Designing an antibody Fv against a Rhodomicrobium anti-anti-sigma factor

A polar protein surface is already well served by water, so a binder must replace the hydrogen bonds it displaces while making use of whatever nonpolar surface is exposed. That was the problem posed by this site on the anti-anti-sigma factor (antagonist of RsbW) from Rhodomicrobium, where charged side chains, hydroxyls and loop backbone lay among a few hydrophobic residues. All structures and binding outcomes described here were computed, and none was measured.

The target sequence: MTSTDAKTLELPGTLDIRTVPELKESLVAMLAVSPDLRVIGSDVAIATTPGLQLLMSAACSAEKQGGSLVLVDPSQTLQAAFTDIGCSSLITDWSKADG

The starting Fv: VH: QVQLQESGAELVRPGASVKLSCKASGYTFTRSVLNWVKQRPGQGLEWIGNIIVGDGYTNYNQKFKDKATLTVDKSSNTAYIQLSSPTSEDSAVYYCTRRYNGIDYWGQGTTLTVSA VL: DIQLTQSPALMSASPGEKVTMTCSASSSVGYMYWYQQKPRSSPKPWIYLTSNLASGVPARFSGSGSGTSYSLTISSMEAEDAATYYCQQYLYSPYTFGGGTKLELK

Predicted starting complex, target first:
Amino acid sequence: MTSTDAKTLELPGTLDIRTVPELKESLVAMLAVSPDLRVIGSDVAIATTPGLQLLMSAACSAEKQGGSLVLVDPSQTLQAAFTDIGCSSLITDWSKADG
Amino acid sequence: QVQLQESGAELVRPGASVKLSCKASGYTFTRSVLNWVKQRPGQGLEWIGNIIVGDGYTNYNQKFKDKATLTVDKSSNTAYIQLSSPTSEDSAVYYCTRRYNGIDYWGQGTTLTVSA
Amino acid sequence: DIQLTQSPALMSASPGEKVTMTCSASSSVGYMYWYQQKPRSSPKPWIYLTSNLASGVPARFSGSGSGTSYSLTISSMEAEDAATYYCQQYLYSPYTFGGGTKLELK
Repeated sequence: MTSTDAKTLELPGTLDIRTVPELKESLVAMLAVSPDLRVIGSDVAIATTPGLQLLMSAACSAEKQGGSLVLVDPSQTLQAAFTDIGCSSLITDWSKADG
Repeated sequence: QVQLQESGAELVRPGASVKLSCKASGYTFTRSVLNWVKQRPGQGLEWIGNIIVGDGYTNYNQKFKDKATLTVDKSSNTAYIQLSSPTSEDSAVYYCTRRYNGIDYWGQGTTLTVSA
Repeated sequence: DIQLTQSPALMSASPGEKVTMTCSASSSVGYMYWYQQKPRSSPKPWIYLTSNLASGVPARFSGSGSGTSYSLTISSMEAEDAATYYCQQYLYSPYTFGGGTKLELK
């Protein structure tokens, strides 16, 4: 949970088993307040399967509540990680909040 | 090449609102997030907040939410920080920064002096 | 807010000496970022994600640590390494900085 703008989550530079537990708690807390998630992915320099799975699960949970996950400024590393697991279309789908 | 070019030094009287600028180039500004950082003379660095350029959504350090207002002008690739009711405690160097793929890009900084 | 305490606040080293400075976090932050700043210049990213050197940083620098305890090491001091070094955590907002370690050439 960040400042008074609790609807935005910035992904840490590492998206792996070391950061997933606290990130999951933050995402759960955000979904308790709003069905819409705004996630900044620009700083991600290490991304592994547990982190990718958490993002997919969060997006699914947001949709079940009638909202959506929007991924802002995904880093090249984050995009490549989803491509490596055959899910590059998720990055495109989540990034539709561009101007 | 990513560049963040900040406006020139400012000298203002207490209470006279001031707006500092940061012009971005070398990347897609409209799909990015821009941060602002304050450094007082002889003191450390403080993160003020950031702005998601695409829709203007802002996230503030609670300490600064009643002091700073972050905005953007997408047509000129320029981000702004406006400081309300400046006091001597607002005298500092203000940096705009972008974090991408673990890399942090910094502007050269704008020195703001609020005269007594 | 997560507090970052840098030690020592001020230190000196002669050319060729090994230099180690530390950054302690009030709670676990996973990774640490380091900046080098010289007078009248903006901070320069120096080390990211604890141990990775930013572009152009000499190989004599290294970073290590985990949890709440992180360090920056210079294996052999050079004159150009005299600067102030700041640590930053970027896991939990607000993204706090340490107070700095000023490294002077002896």

Numbering runs sequentially along each chain and follows no antibody convention. Binder residues are marked VH or VL, and unmarked residues belong to the target. Each design was made from, and compared with, the best one so far, called the baseline.

In the starting model, CDR-H2 lay against the target's strand residues R38, I40 and V72, while CDR-H3 met S42, D43 and the stretch from D73 to T77. VL covered E10, the loop from P12 to T14, R18 and the helical E22.

The first design was VL Y31K/Y92F, and its predicted affinity went down. In CDR-L1, VL Y31 had rested against T14 and R18 and hydrogen-bonded to R18. Lysine kept the T14 contact but put a positive charge near that arginine. In CDR-L3, VL F92 lacked the hydroxyl of tyrosine and gave up the hydrogen bond and packing with E22, settling against L9 and S26. VL L49 also slipped off T14. Repulsion or the lost bonds could have been responsible, and neither edit was kept.

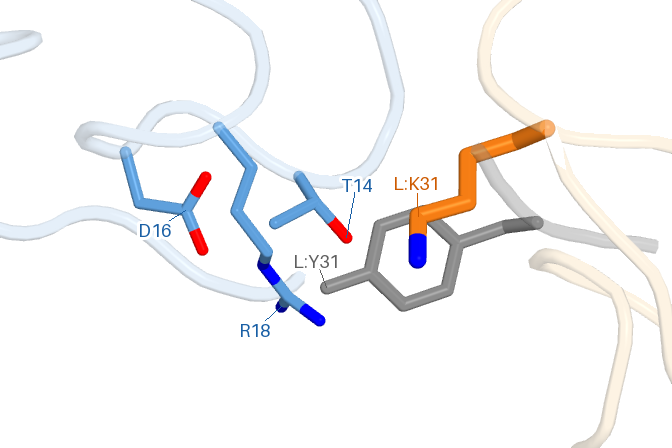
VL Y31K near T14, D16 and R18, with the old side chain in gray, the new one in orange and target residues in blue. Throughout, dashed lines are the polar contacts of just the one model drawn; the text counts only contacts that most of the models share.

Given VH R98L and VL Y31M/L91F, the binder was expected to bind far worse. VH R98 had formed a salt bridge with D73, VL Y31 had bonded to R18, and VL L91 had leaned on P12. The variant could not be placed reliably on the target, so its new contacts were unknown. Exchanging polar partners for nonpolar ones was a plausible cost, but no single edit could be blamed. The starting Fv remained the baseline.

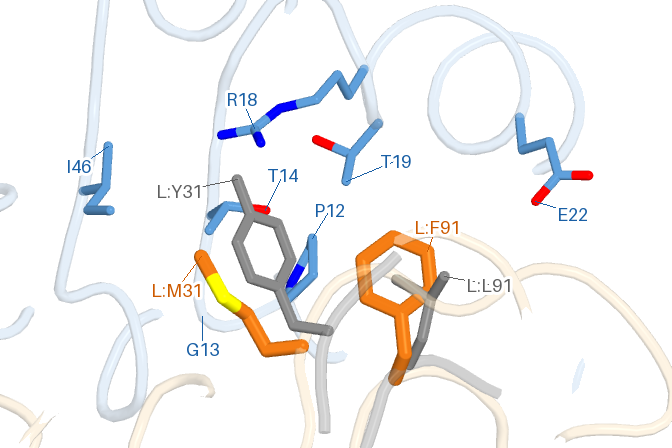
VL L91F and VL Y31M laid onto the earlier pose, near P12, T14, R18 and E22.

VL Y31E/S93R seemed to help predicted binding, and this design became the baseline. VL E31 left R18, lay against P12, and hydrogen-bonded to the T14 side chain and the backbone of G13 and T14. A carboxylate is a good acceptor for backbone amides and hydroxyls, although this one also came near the like-charged D43. VL S93 had made no lasting contact, whereas arginine reached far enough to form a salt bridge with E10 and to bond with the T8 side chain and the backbone of D5 and T8. VH Y57 gained packing against T8 too. Both new residues found suitable partners, so the credit belonged to the pair.

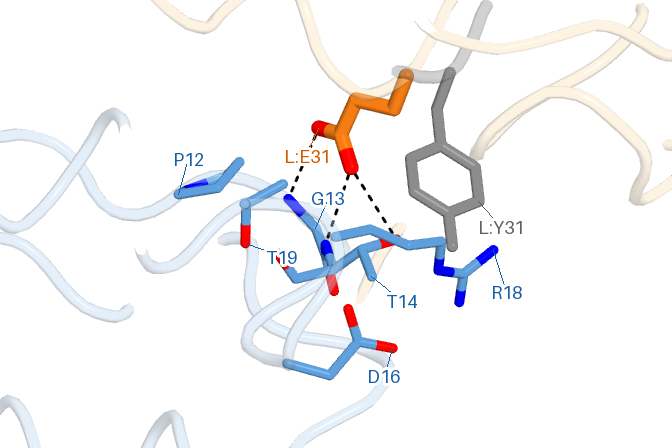
VL Y31E beside target residues P12, G13, T14 and R18.

With VL L49I in place, the binder was predicted to outbind the baseline, and the edit was carried forward. This CDR-L2 residue touched G13 and I46 both before and after, while elsewhere VH Y57 picked up D5. Isoleucine branches closer to the backbone than leucine and may have fitted this loop surface more snugly, though the unchanged partners did not reveal why.

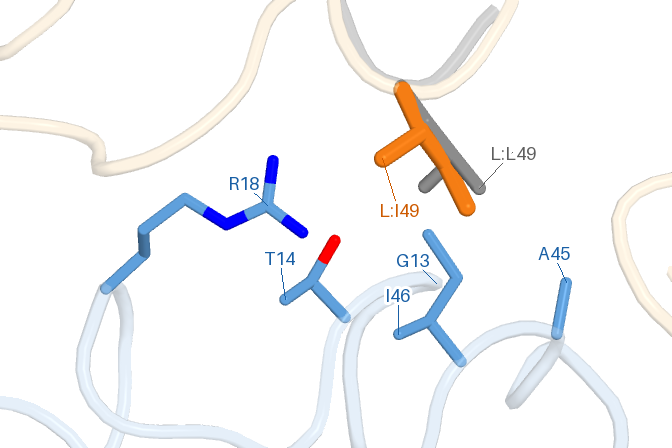
VL L49I beside target residues G13, T14, A45 and I46.

VH R31S/V53P/R99K was computed to bind more tightly, and all three edits entered the baseline. VH residue 31 only grazed the target in either form, and VH residue 53 had no persistent contact. In CDR-H3, VH K99 still lay against D43 but lost the arginine's salt bridge to it, along with a backbone hydrogen bond to S42. VH V33 also left I40, and both VH R98 and VH Y100 lost D73. These losses did not explain the gain. Proline may have steadied CDR-H2, but its effect was never isolated.

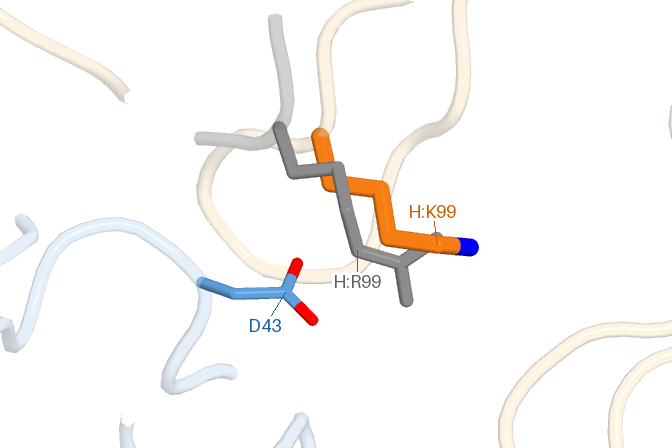
VH R99K beside target residue D43.

Predicted affinity for VL E31T/R93L fell sharply, and the design was set aside. In the baseline, VL E31 held G13 and T14, while VL R93 held E10 and the T8 backbone. No trustworthy complex emerged for the variant. Threonine may have been too short to replace glutamate, and leucine could not form a salt bridge, so either edit might have removed an anchor.

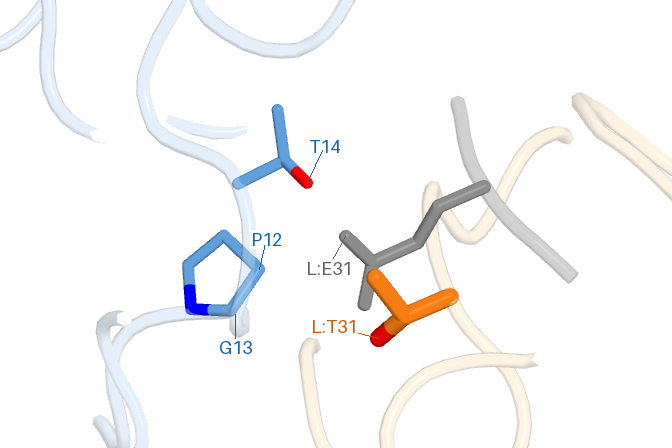
VL E31T beside target residues P12, G13 and T14.

Given VH S32H alone, the binder was expected to bind far worse, so serine stayed. That CDR-H1 serine had only brushed S42 and D73, yet with histidine the binding arrangement became uncertain. The ring perhaps needed more room than the position offered. A residue with little contact is not necessarily free to change.

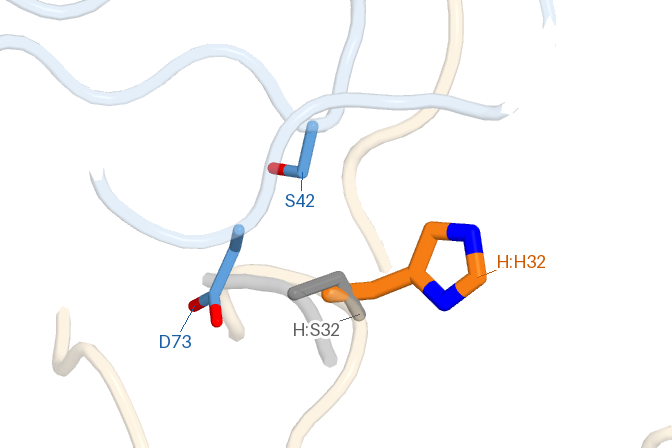
VH S32H laid onto the earlier pose, near S42 and D73.

VL G30P seemed to hurt modelled binding badly and was dropped. Glycine had skimmed R18 and T19. Proline made firmer contact with T19, and VH V33 regained I40, but VL S28 lost its hydrogen bond to E22 and VL L91 came away from E22 and L23. Because proline restricts the backbone where glycine leaves it free, the edit may have reshaped CDR-L1 and disturbed the fit against the target helix.

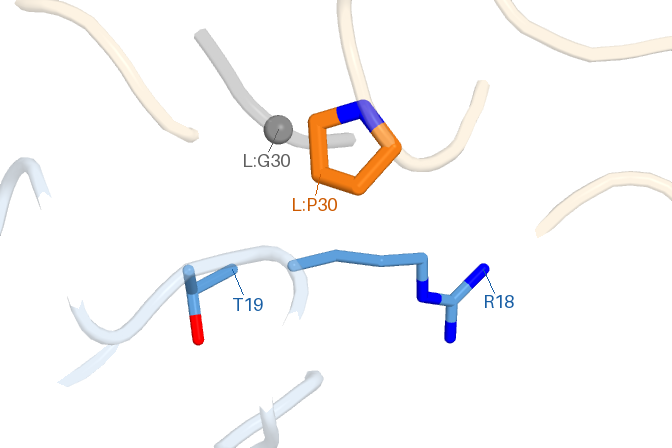
VL G30P beside target residues R18 and T19.

With VL E31Y/I49L/R93L in place, the binder was predicted to fall far short of the baseline, which stood. Two edits restored starting residues, replacing the glutamate that bonded to G13 and T14 and the isoleucine that now rested against them. The third removed the arginine paired with E10. New contacts could not be assigned with confidence. Like VL E31T/R93L, this design suggested that VL E31 and VL R93 mattered, without separating their roles.

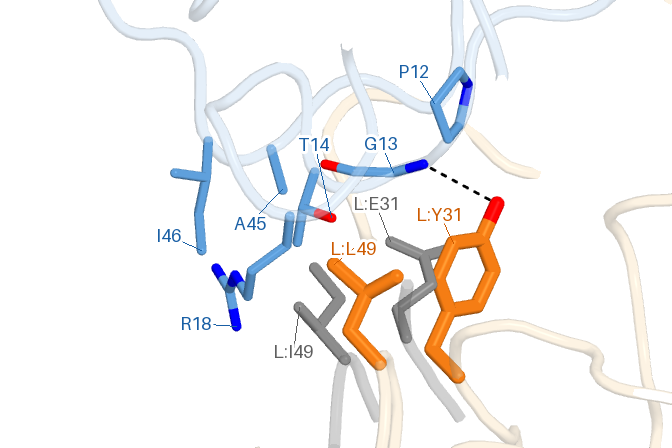
VL E31Y and VL I49L near target residues P12, G13, T14, R18 and I46.

VH Y100R with VL G30T was computed to be a much looser binder and was discarded. VH Y100 had laid its ring against S42 and S75 and bonded to the Q76 backbone, while VL G30 sat lightly by R18 and T19. The variant had no dependable placement. A flexible, charged arginine may have been a poor substitute for the ring, or branched threonine may have strained a loop that had also responded badly to proline.

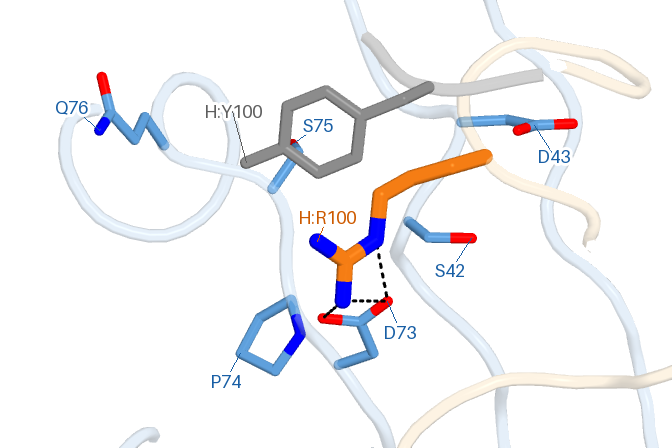
VH Y100R among target residues S42, D73, S75 and Q76.

Predicted affinity for VH S32P with VL I49L dropped steeply, and neither edit was retained. Proline lost the serine's faint contact with S42 and D73, and leucine reached G13 but no longer T14. VH N101 also lost its packing against S75, and VL S28 its bond to E22. The earlier single edit had favored isoleucine at VL 49, so reversing it probably contributed, while proline may have distorted CDR-H1.

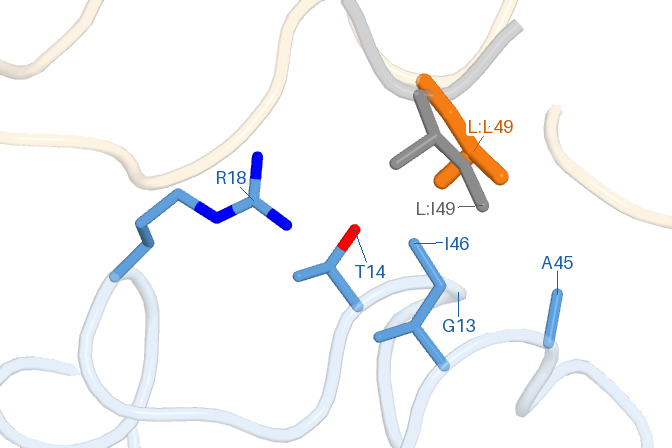
VL I49L beside target residues G13, T14, A45 and I46.

Given VH I103V, the binder was expected to bind about as well as before, and the baseline was unchanged. Both side chains made only marginal contact with D43. The extra carbon of isoleucine apparently did little for the interface.

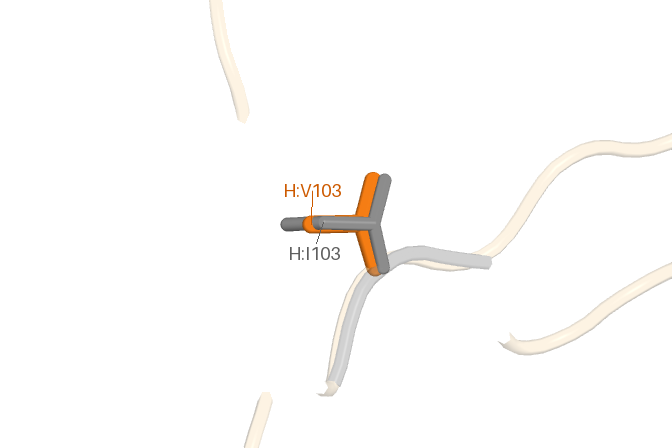
VH I103V, with no target residue close enough to be drawn.

VH I52P/G102Y with VL Y92V seemed very harmful to predicted binding and was not kept. VH I52 had packed against I40, which proline scarcely reached. VH G102 had hydrogen-bonded to D43 through its backbone, and tyrosine made no stable contact, suggesting that a bulky side chain prevented this close approach. VL V92 still touched E22. VH K99 traded its packing against D43 for a salt bridge, and VH N101 gained a backbone bond there, but VH Y57 left T8 and VH Y100 left S42. The damage could not be traced to one edit.

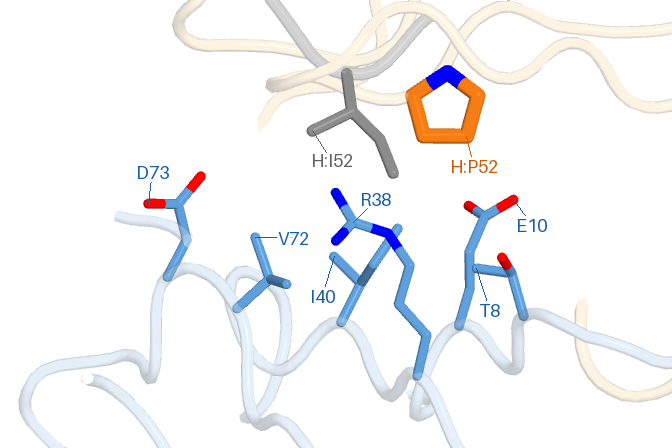
VH I52P near target residues E10, R38, I40 and V72.

With VH S31M/D55A/N101D in place, the binder was predicted to underperform the baseline by a wide margin, and the edits were dropped. Methionine gained packing against D73, but alanine gave up the salt bridge with R38. VH D101 kept the backbone bond to S42, the packing against S75 and the bond to the T77 side chain, while losing hydrogen bonds to S75 and the T77 backbone. The asparagine side chain can both donate and accept hydrogen bonds, whereas aspartate normally only accepts. Either that difference or the missing salt bridge could have driven the decline.

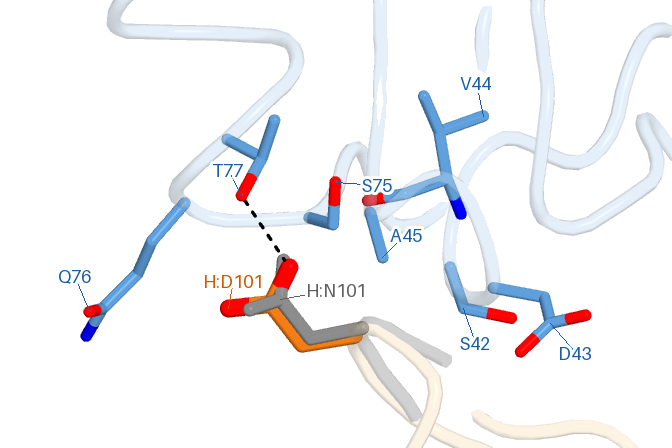
VH N101D among target residues S42, D43, S75 and T77.

VH K99Y with VL I49V was computed to bind much more loosely, leaving the baseline as it was. Lysine had lain against D43 and isoleucine against G13 and T14, and the variant's position on the target was too uncertain to read. Tyrosine removed a positive charge beside an acidic residue and added bulk, while valine offered less packing surface. Either could have mattered.

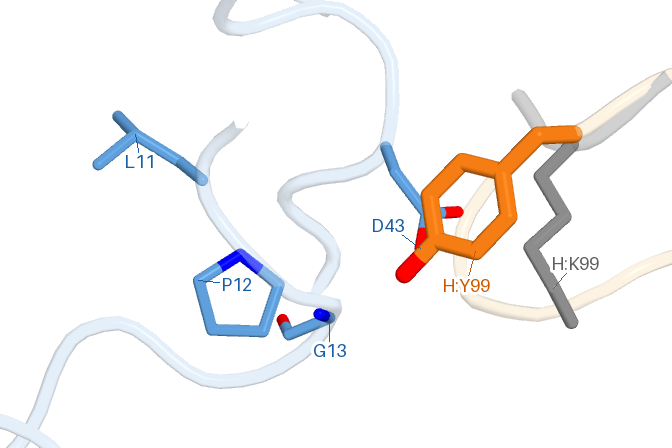
VH K99Y laid onto the earlier pose, near L11, P12, G13 and D43.

Predicted affinity for VL Y90K stayed about the same, and the edit was not adopted. VL Y90 had bonded to E10 in the starting model, but in this baseline it only brushed E10, P12 and D43. Lysine was similarly peripheral to P12 and D43. VH K99 gained a salt bridge with E10 while VH N101 lost packing against S75, changes that may have offset each other.

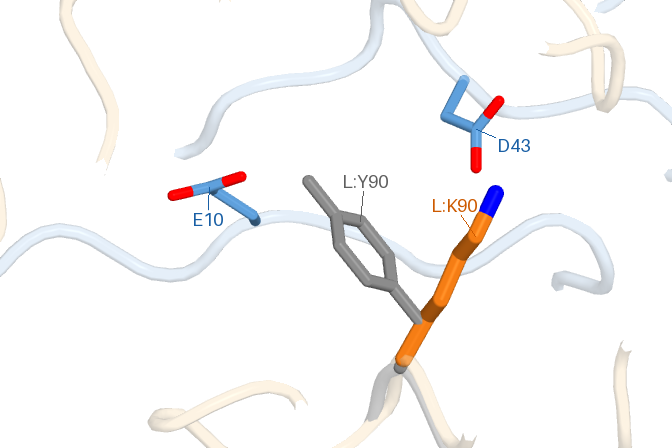
VL Y90K near target residues E10 and D43.

The best design overall carried VH R31S/V53P/R99K and VL Y31E/L49I/S93R. It was predicted to bind far better than the starting Fv, with a confidently modelled interface.

Its sequence: VH: QVQLQESGAELVRPGASVKLSCKASGYTFTSSVLNWVKQRPGQGLEWIGNIIPGDGYTNYNQKFKDKATLTVDKSSNTAYIQLSSPTSEDSAVYYCTRKYNGIDYWGQGTTLTVSA VL: DIQLTQSPALMSASPGEKVTMTCSASSSVGEMYWYQQKPRSSPKPWIYITSNLASGVPARFSGSGSGTSYSLTISSMEAEDAATYYCQQYLYRPYTFGGGTKLELK

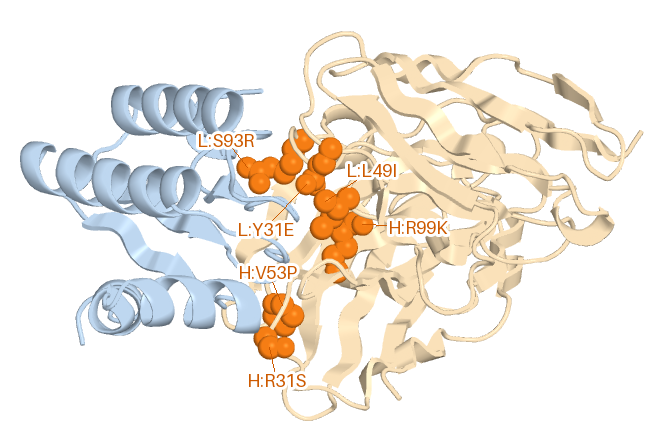
The whole final complex, with the target in pale blue, the binder in pale orange and the side chains that differ from the start as orange spheres.

On VL, the predictions favored an acceptor such as glutamate at 31 for the G13 and T14 loop, together with a long, positive side chain at 93 for E10 and the T8 backbone. VL Y95 and VH N50 supplied further hydrogen bonds to E10. Isoleucine was preferred to leucine at VL 49, while VL S28, VL L91 and VL Y92 met the helix around E22.

On VH, the favored interface had a hydrophobic residue at 52 against I40, an acid at 55 for R38 and an aromatic ring at 57 over T8 and R38. CDR-H3 offered lysine at 99 and glycine at 102 to D43, with tyrosine at 100 and asparagine at 101 meeting S42 and the stretch from S75 to T77. These preferences rested on modelled contacts and combined edits, so each was individually less certain.

The predictions argued most directly against histidine at VH 32 and proline at VL 30, where small residues seemed necessary despite making little contact. More tentatively, they disfavored a positive charge at VL 31 near R18, and the exchange of paired polar side chains for nonpolar ones. VH 103 and VL 90 tolerated the edits tried. Above all, this target appeared to want well-placed hydrogen-bond partners, held on loops that could lie close to its backbone.